Designing a minibinder against a YceH family protein

An arginine on a loop stands out in the largely helical binding site of this target, a YceH family protein from Thiotrichales. The site also includes a mostly polar patch and a leucine-rich C-terminal helix.

Target sequence: MDSLNSLEDSQKPPFSPEEIRILGCLMEKQLTTPNNYPLTMNSLMLACNQKTSREPLMNLAEGEVGHIVRGLIEFGWTVIQNSGRAQRVEHKASRQLKLNQQQQAILAVLMLRAPQTLNEIRTRTERMADFTEPEAVAETLQSLLQTEPPLAVRLPAGAGRREDRYYHRLGRESLETLMEGGSEQDASGSVPTTTADSSNSRLATLEQRLLELEQRVAELEALLQ

Starting minibinder, 63 residues: NNLTLKEKKKLLYKALYEYNVVLYYYYNELADMSKSKKKRKYYQDKVQESLEKQEIYWALYMQ

Computed backbone of the complex, before any changes:
């Protein structure tokens, strides 16, 4: 019996594919690029529509992202912050699911991709959280399998697969569907706003850092010649 | 100078990853500030490019 089916409809999960993409992107960007988190609606849309590190590919419009985000606010899974410059979206998924940072990293990887091997999870979470021991990723993944209800599932090796794969259990797919593969969906959009003041100081800092990194890249390219 | 070819490439891929992280911050800021729909679209396209390159160089770094 799927224990996620016992949750009240107003409590989430299960989530739609688009809700999973939106939450997964917020969880990922909080850990990988914290200085741009929380995300503007536009930044969230772009993260959802990345052509790499996203399976399936999506082409969500900004307005559709905004609509879904507002629906998730109603259930306490997102918050919109008004910092006076632009509205920014924050996830509450880790609070709602009682995740630590390591669990958040693994779950985000699984939410954004087709089922992953342990080694793929290890590689893809390395920039997201500190796993001090080689076994820490496997232990953290195991903890997600053992929650009530489970937040992840193991898809055993077999039938053309040589390794176990793992996936999240936040969506509407039955276990049987997960053993066969995944699915995709589409939508459309609207417009954000901006302000300028402390942004000019941040731009100057970022421009200096870009110059420094351009010089370092040139030096490293020269070492390879 | 005592680095292997593999180690030199790894340093380069990490630097390229970091460069594209900073480009992501930079172009997000420019997009958020833009009043022109045309300029905002240009910066958003640059944000998309930086996201793609972050993933490419991270994968190369982790090989």
């Amino acid at each position: 019996m799927d224990s996620l089916n016992s949750l009240e409809d107003s409590q989430k999960p299960p989530f739609s594919p688009e809700e999973i993409r939106i939450l997964g992107c917020l969880m990922e960007k909080q850990l990988t690029t914290p200085n741009n988190y929380p995300l503007t609606m536009n930044s969230l849309m772009l993260a959802c529509n990345q052509k790499t590190s996203r399976e399936p590919l999506m082409n969500l419009a900004e307005g559709e992202v905004g609509h879904i985000v507002r629906g998730l606010i109603e259930f306490g899974w997102t918050v919109i912050q008004n910092s006076g410059r632009a509205q920014r979206v924050e996830h509450k998924a880790s609070r709602q699911l009682k995740l630590n940072q390591q669990q958040q990293a693994i779950l985000a990887v699984l939410m954004l991709r087709a089922p992953q091997t342990l080694n793929e999870i290890r590689t893809r979470t390395e920039r997201m959280a500190d796993f001090t021991e080689p076994e820490a990723v496997a232990e953290t993944l195991q903890s997600l399998l053992q929650t009530e209800p489970p937040l992840a599932v193991r898809l055993p090796a077999g039938a053309g697969r040589r390794e176990d794969r793992y996936y999240h259990r936040l969506g509407r797919e039955s276990l049987e569907t997960l053993m066969e593969g995944g699915s995709e969906q589409d939508a459309s959009g609207s417009v954000p706003t901006t302000t300028a003041d402390s942004s000019n100081s941040r731009l100057a800092t970022l421009e200096q850092r870009l110059l420094e990194l351009e010089q370092r890249v040139a030096e490293l390219e020269a070492l390879l010649q | 100078n005592n680095l292997t070819l593999k180690e030199k490439k790894k340093l380069l891929y990490k630097a390229l990853y970091e460069y594209n992280v900073v480009l992501y911050y930079y172009y997000n800021e420019l997009a958020d500030m833009s009043k022109s729909k045309k300029k905002r679209k240009y910066y958003q396209d640059k944000v998309q490019e930086s996201l793609e390159k972050q993933e490419i160089y991270w994968a190369l770094y982790m090989q």

Every structure here, and every gain, loss or neutral effect, is a computational estimate rather than a measurement.

Initially, binder helix 1 lies along the target's C-terminal helix, from S199 to L224, while helix 2 reaches the polar patch around target Q50 and the loop arginine, R127. Each step makes replacements in the baseline, the best binder so far.

1. What does Y17Q/Y26F/D32P do in helix 1?

Result: The trio is predicted to be tolerated, with no gain, so the baseline stays. F26 keeps the ring packing against target L203, L206, E207 and L210 but lacks the hydroxyl that bonded to E207. P32 loses target T194, and Q17 only grazes the target. The pose shifts, and new hydrogen bonds from binder E18 to target S174 may compensate.

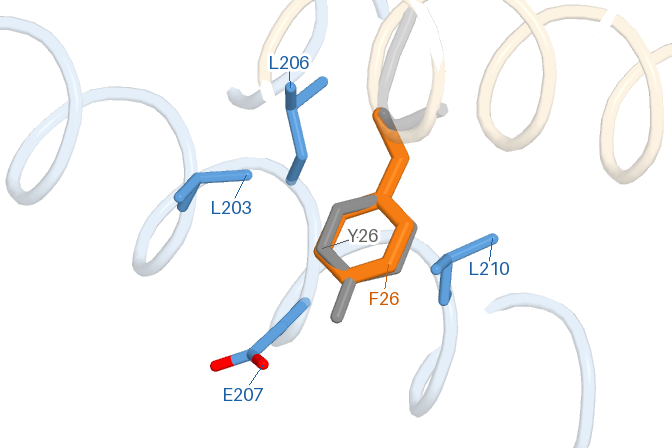
Y26F near target L203, L206, E207 and L210, with the old binder overlaid on the new pose, the old side chain gray, the new one orange and target residues blue. Here and below, any dashes link polar atoms that lie close in one sampled model; only those that persist from model to model count as bonds in the text.

2. How does M33K, at the end of helix 1, fare?

Result: The predicted effect is neutral, and the baseline is unchanged. Methionine's packing on target S199 and L203 gives way to a lysine hydrogen bond with target N200 in a shifted pose, apparently an even trade.

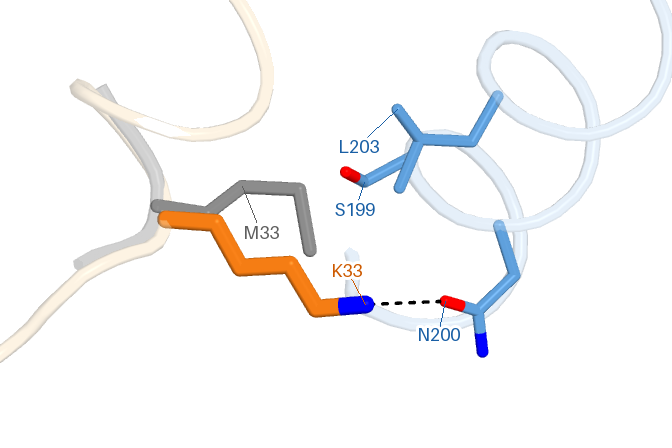
M33K, overlaid in the new pose, with target S199, N200 and L203.

3. What follows from the charge reversal E52K in helix 2?

Result: E52K is predicted to be advantageous and enters the baseline. Glutamate rested against target K51, whereas lysine has no lasting partner and the binder adopts a different pose. The new charge may favor that arrangement, but no direct contact explains the gain.

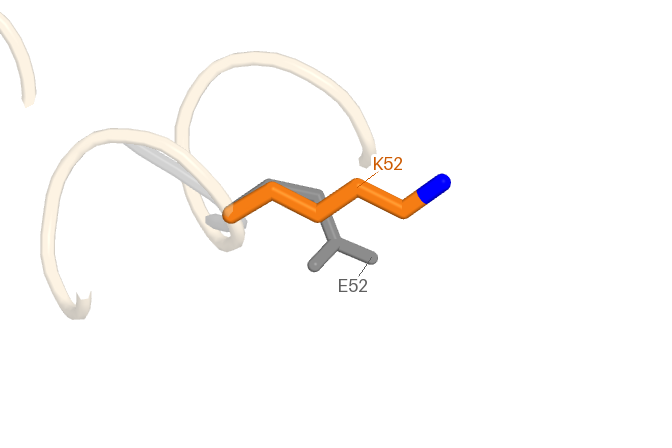
E52K, overlaid in the new pose, with no target residue near enough to draw.

4. What is the effect of S34A/R40Y/E55D, spanning the binder's loop and helix 2?

Result: Predicted to be advantageous, the set is carried forward. Two previously unengaged positions now meet target R127, A34 through a backbone hydrogen bond and Y40 by packing, a common pairing of aromatic ring and arginine. D55 gives up a salt bridge to target R172 and only brushes T40. As the pose shifts, binder Y24 and Y25 settle on target L46. This step cannot separate the three contributions.

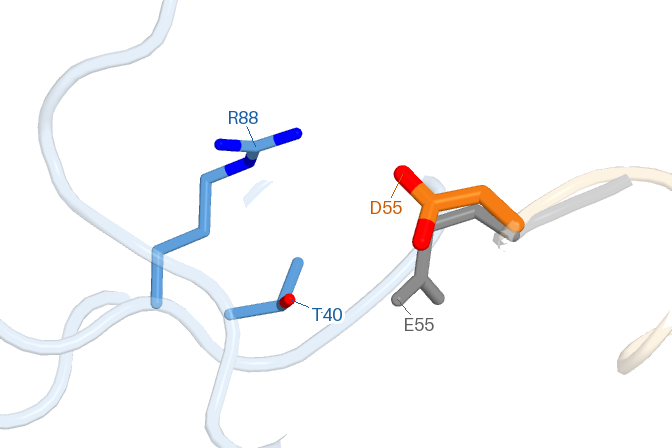
E55D, overlaid in the new pose, with target T40 and R88.

5. How does the design respond to N28D/Q44I/K53Q, across both helices?

Result: The combination is predicted to be severely damaging and is dropped. Where asparagine made only glancing contact, D28 forms a salt bridge with target K29 and hydrogen bonds with target Q50 and T52. However, binder D32 loses its own bond to T52, and I44 gives up packing on target T33. Binder position 53 has no steady partner either way.

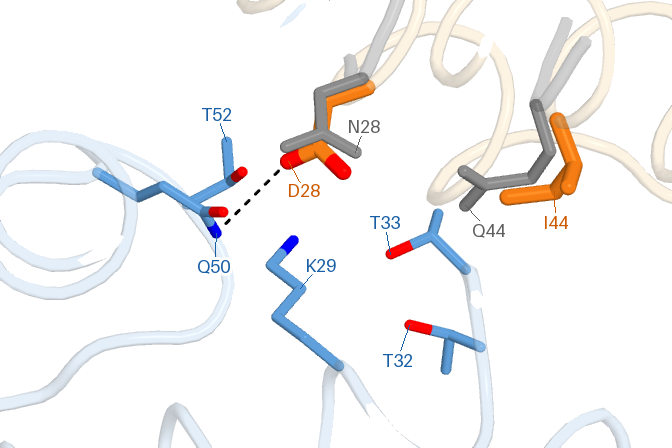
N28D/Q44I with target K29, T32, T33, Q50 and T52.

6. What does N28D in helix 1 do alone?

Result: It is predicted to be severely damaging by itself, so N28 stays. Aspartate again pairs with target K29 and Q50, and binder D32 again loses target T52. Another carboxylate beside binder E29 and D32 may cost more in repulsion and lost hydration than the salt bridge repays.

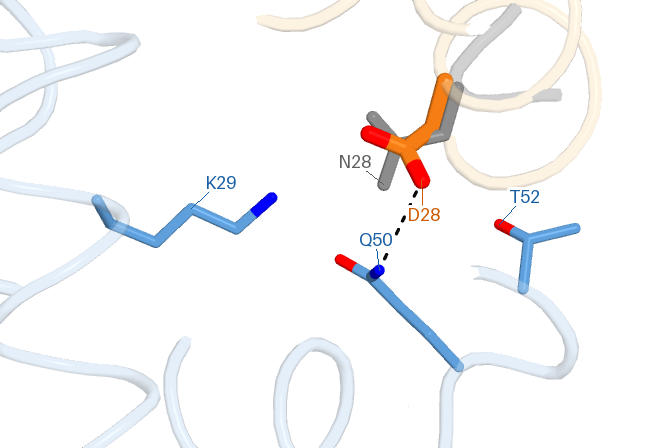
N28D with target K29, Q50 and T52.

7. What happens with Y25S in helix 1?

Result: Heavy damage is predicted, and the baseline stands. Tyrosine spans two parts of the target, touching L46 and Q50 as well as L206 on the C-terminal helix. Serine meets target N36 and L206, the pose shifts, and binder Y24 leaves target L46 and Q50. The large ring probably seats the binder against both surfaces.

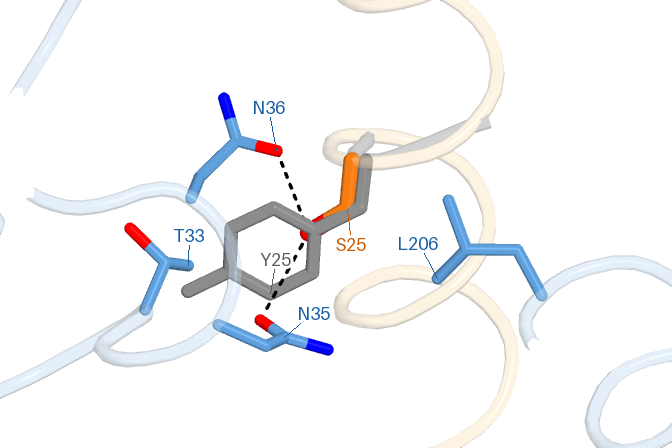
Y25S, overlaid in the new pose, with target T33, N35, N36 and L206.

8. How does Y17D, earlier in helix 1, compare with the baseline?

Result: This replacement is predicted to be damaging and is not kept. Tyrosine's hydrogen bond to target N42 disappears, and the short aspartate finds no stable partner. Binder Y24 and Y25 both slip off target L46, suggesting that position 17 influences the wider pose.

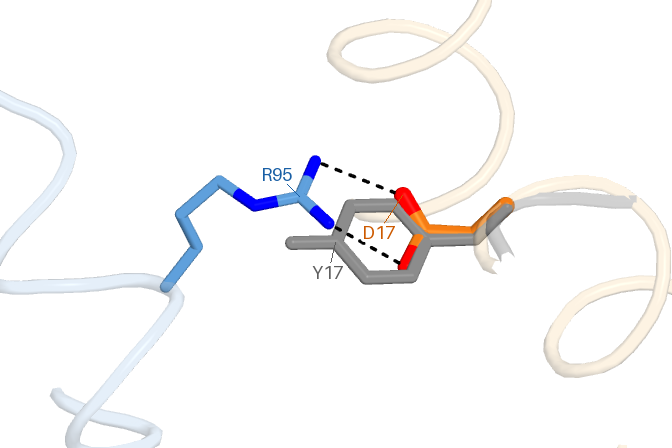
Y17D, overlaid in the new pose, with target R95.

9. What comes of A34S, which restores the loop's original serine?

Result: Serine is predicted to be tolerated, and the baseline keeps alanine. Both bond to target R127 through the backbone. The gain in step 4 therefore probably owes more to R40Y, E55D or both.

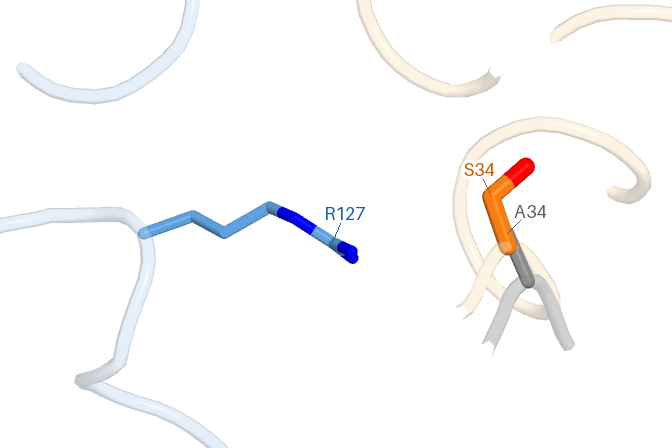
A34S with target R127.

10. What does Y40D do in helix 2?

Result: The step is predicted to be strongly damaging, so Y40 remains. Aspartate still lies against target R127 and even adds a salt bridge, so the contacts do not explain the loss.

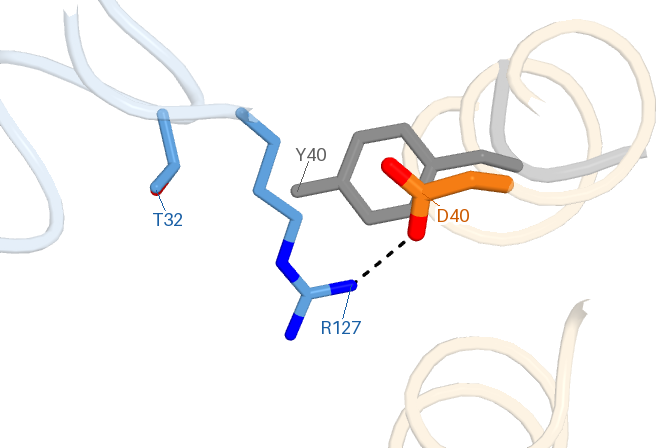
Y40D with target T32 and R127.

11. How does W58K, late in helix 2, fare?

Result: Lysine is predicted to be advantageous and joins the baseline. Tryptophan had no persistent contact in this pose, whereas lysine forms a salt bridge with target E62. Exchanging an idle hydrophobic ring for a complementary charge plausibly accounts for the gain.

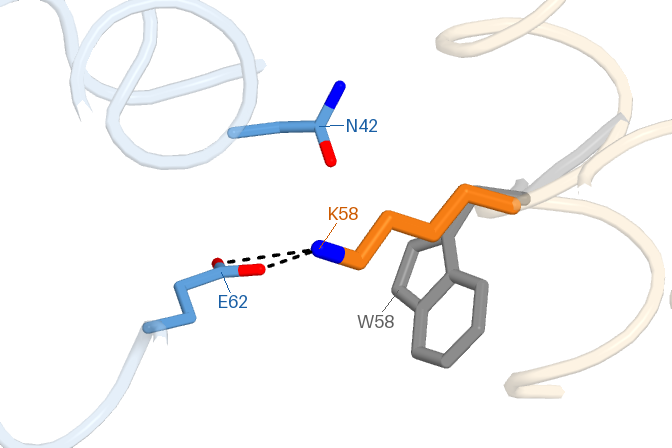
W58K with target N42 and E62.

12. What follows from L16Y/A34W/D55Q, in helix 1, the loop and helix 2 respectively?

Result: Together they are predicted to be severely damaging and are discarded. Y16 keeps leucine's contact with target V217 and adds a hydrogen bond to E221. But W34 loses the backbone bond to target R127, Q55 has no regular contact, and binder Y17 leaves target N42 as the pose shifts. Bulk in the loop may be responsible, though no variant isolates it.

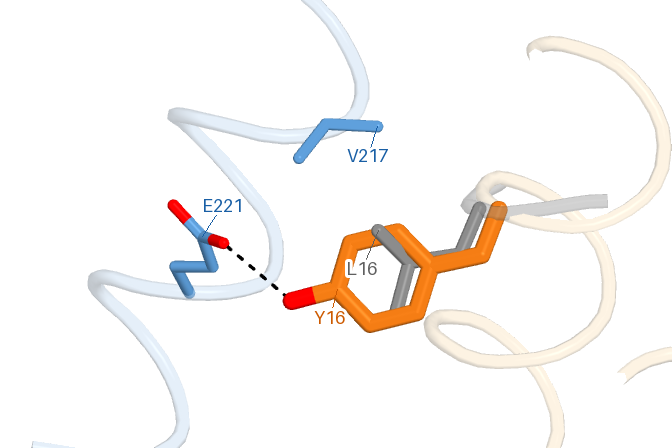
L16Y, overlaid in the new pose, with target V217 and E221.

13. What is the effect of L23E in helix 1?

Result: Little change is predicted, and the baseline retains leucine. Glutamate also rests on target L210, perhaps using its methylene groups while its charge stays in water.

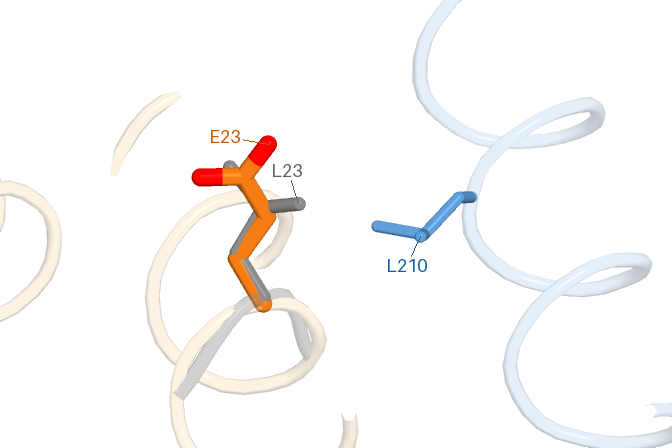
L23E with target L210.

14. How does the design respond to L12M/L16A/D32L, all in helix 1?

Result: This set is predicted to be damaging and is left behind. M12 keeps target L220, E221 and L224 but loses V217, which the small A16 scarcely reaches. L32 cannot make aspartate's hydrogen bond to target T52, and the shifted pose takes binder Y17 off target N42. Thinner packing and lost polar contacts could each contribute.

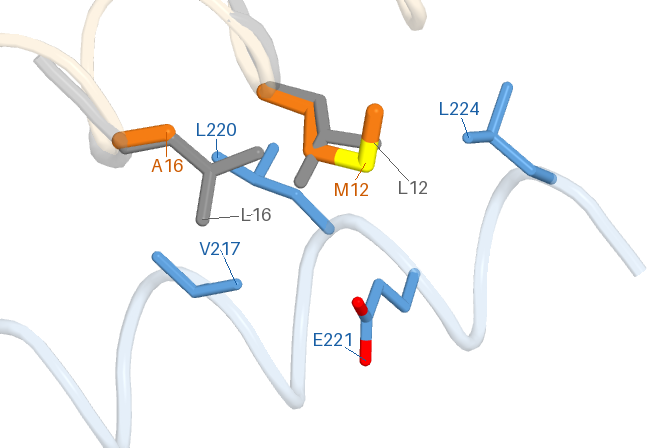
L12M/L16A, overlaid in the new pose, with target V217, L220, E221 and L224.

15. What happens with N28I in helix 1?

Result: Isoleucine is predicted to be tolerated, without displacing the baseline. It packs against target Q50, to which asparagine hydrogen-bonds in the current design. That bond seems replaceable, which supports charge as the trouble with N28D.

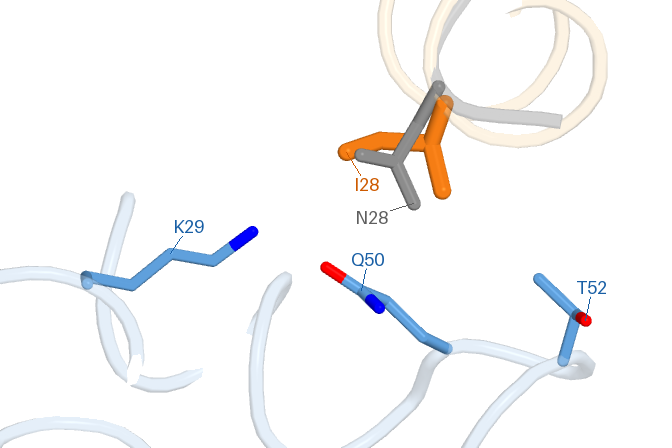
N28I with target K29, Q50 and T52.

16. What does K8R/Y40E/Q54I, across both helices, do?

Result: The prediction is neutral, leaving the baseline in place. R8 has a looser hold on target L224 than lysine did, and I54 trades a hydrogen bond to target N42 for packing on L46. E40 keeps contact with target R127 and adds a salt bridge, while binder A34 loses its bond there. Glutamate's reach may suit position 40 better than aspartate's, or the other replacements may mask a cost.

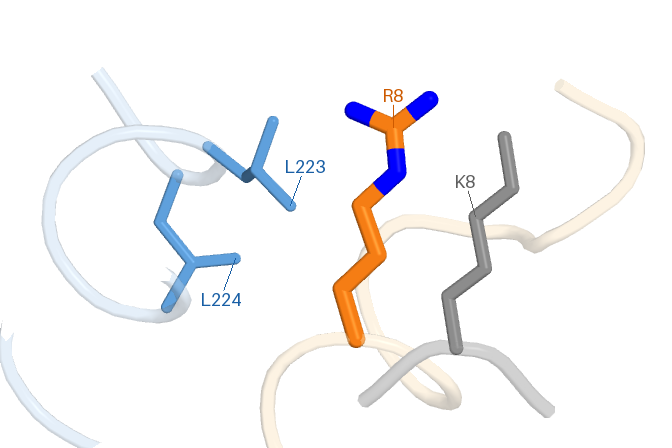
K8R with target L223 and L224.

The best design is the baseline from step 11, carrying S34A/R40Y/E52K/E55D/W58K. It is predicted to be far better than the start, with a confidently modelled interface.

Final sequence: NNLTLKEKKKLLYKALYEYNVVLYYYYNELADMAKSKKKYKYYQDKVQESLKKQDIYKALYMQ

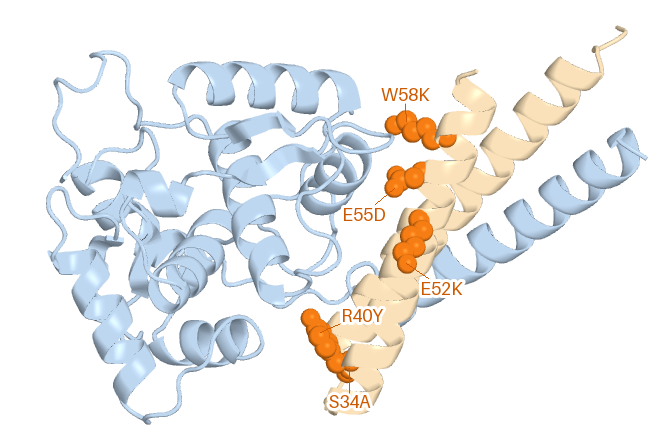
The final complex, with the target pale blue, the binder pale orange and side chains that differ from the start as orange spheres.

What does this target want from a binder? Along its C-terminal helix, the predictions favor a long hydrophobic face: binder L12, L16, V22 and L30, with Y19 and Y26 also hydrogen-bonding to target E214 and E207. Much of this face was never varied singly.

At the polar patch, they favor binder tyrosines: Y17 against target N42, Y24 against L46 and Q50, and Y25 bridging L46 and L206. Binder position 28 suits an uncharged residue, and D32 supplies a hydrogen bond to target T52. Near target R127, the models favor a small residue at binder position 34 and tyrosine at 40, although glutamate is tolerated there in combination. Binder lysines are preferred at 58, opposite target E62, and at 52, for less clear reasons.

The predictions argue against serine at binder position 25 and aspartate at 17, 28 or 40, even where it adds a salt bridge. Combined replacements also suggest caution with bulk at 34 or reduced packing at 12 and 16.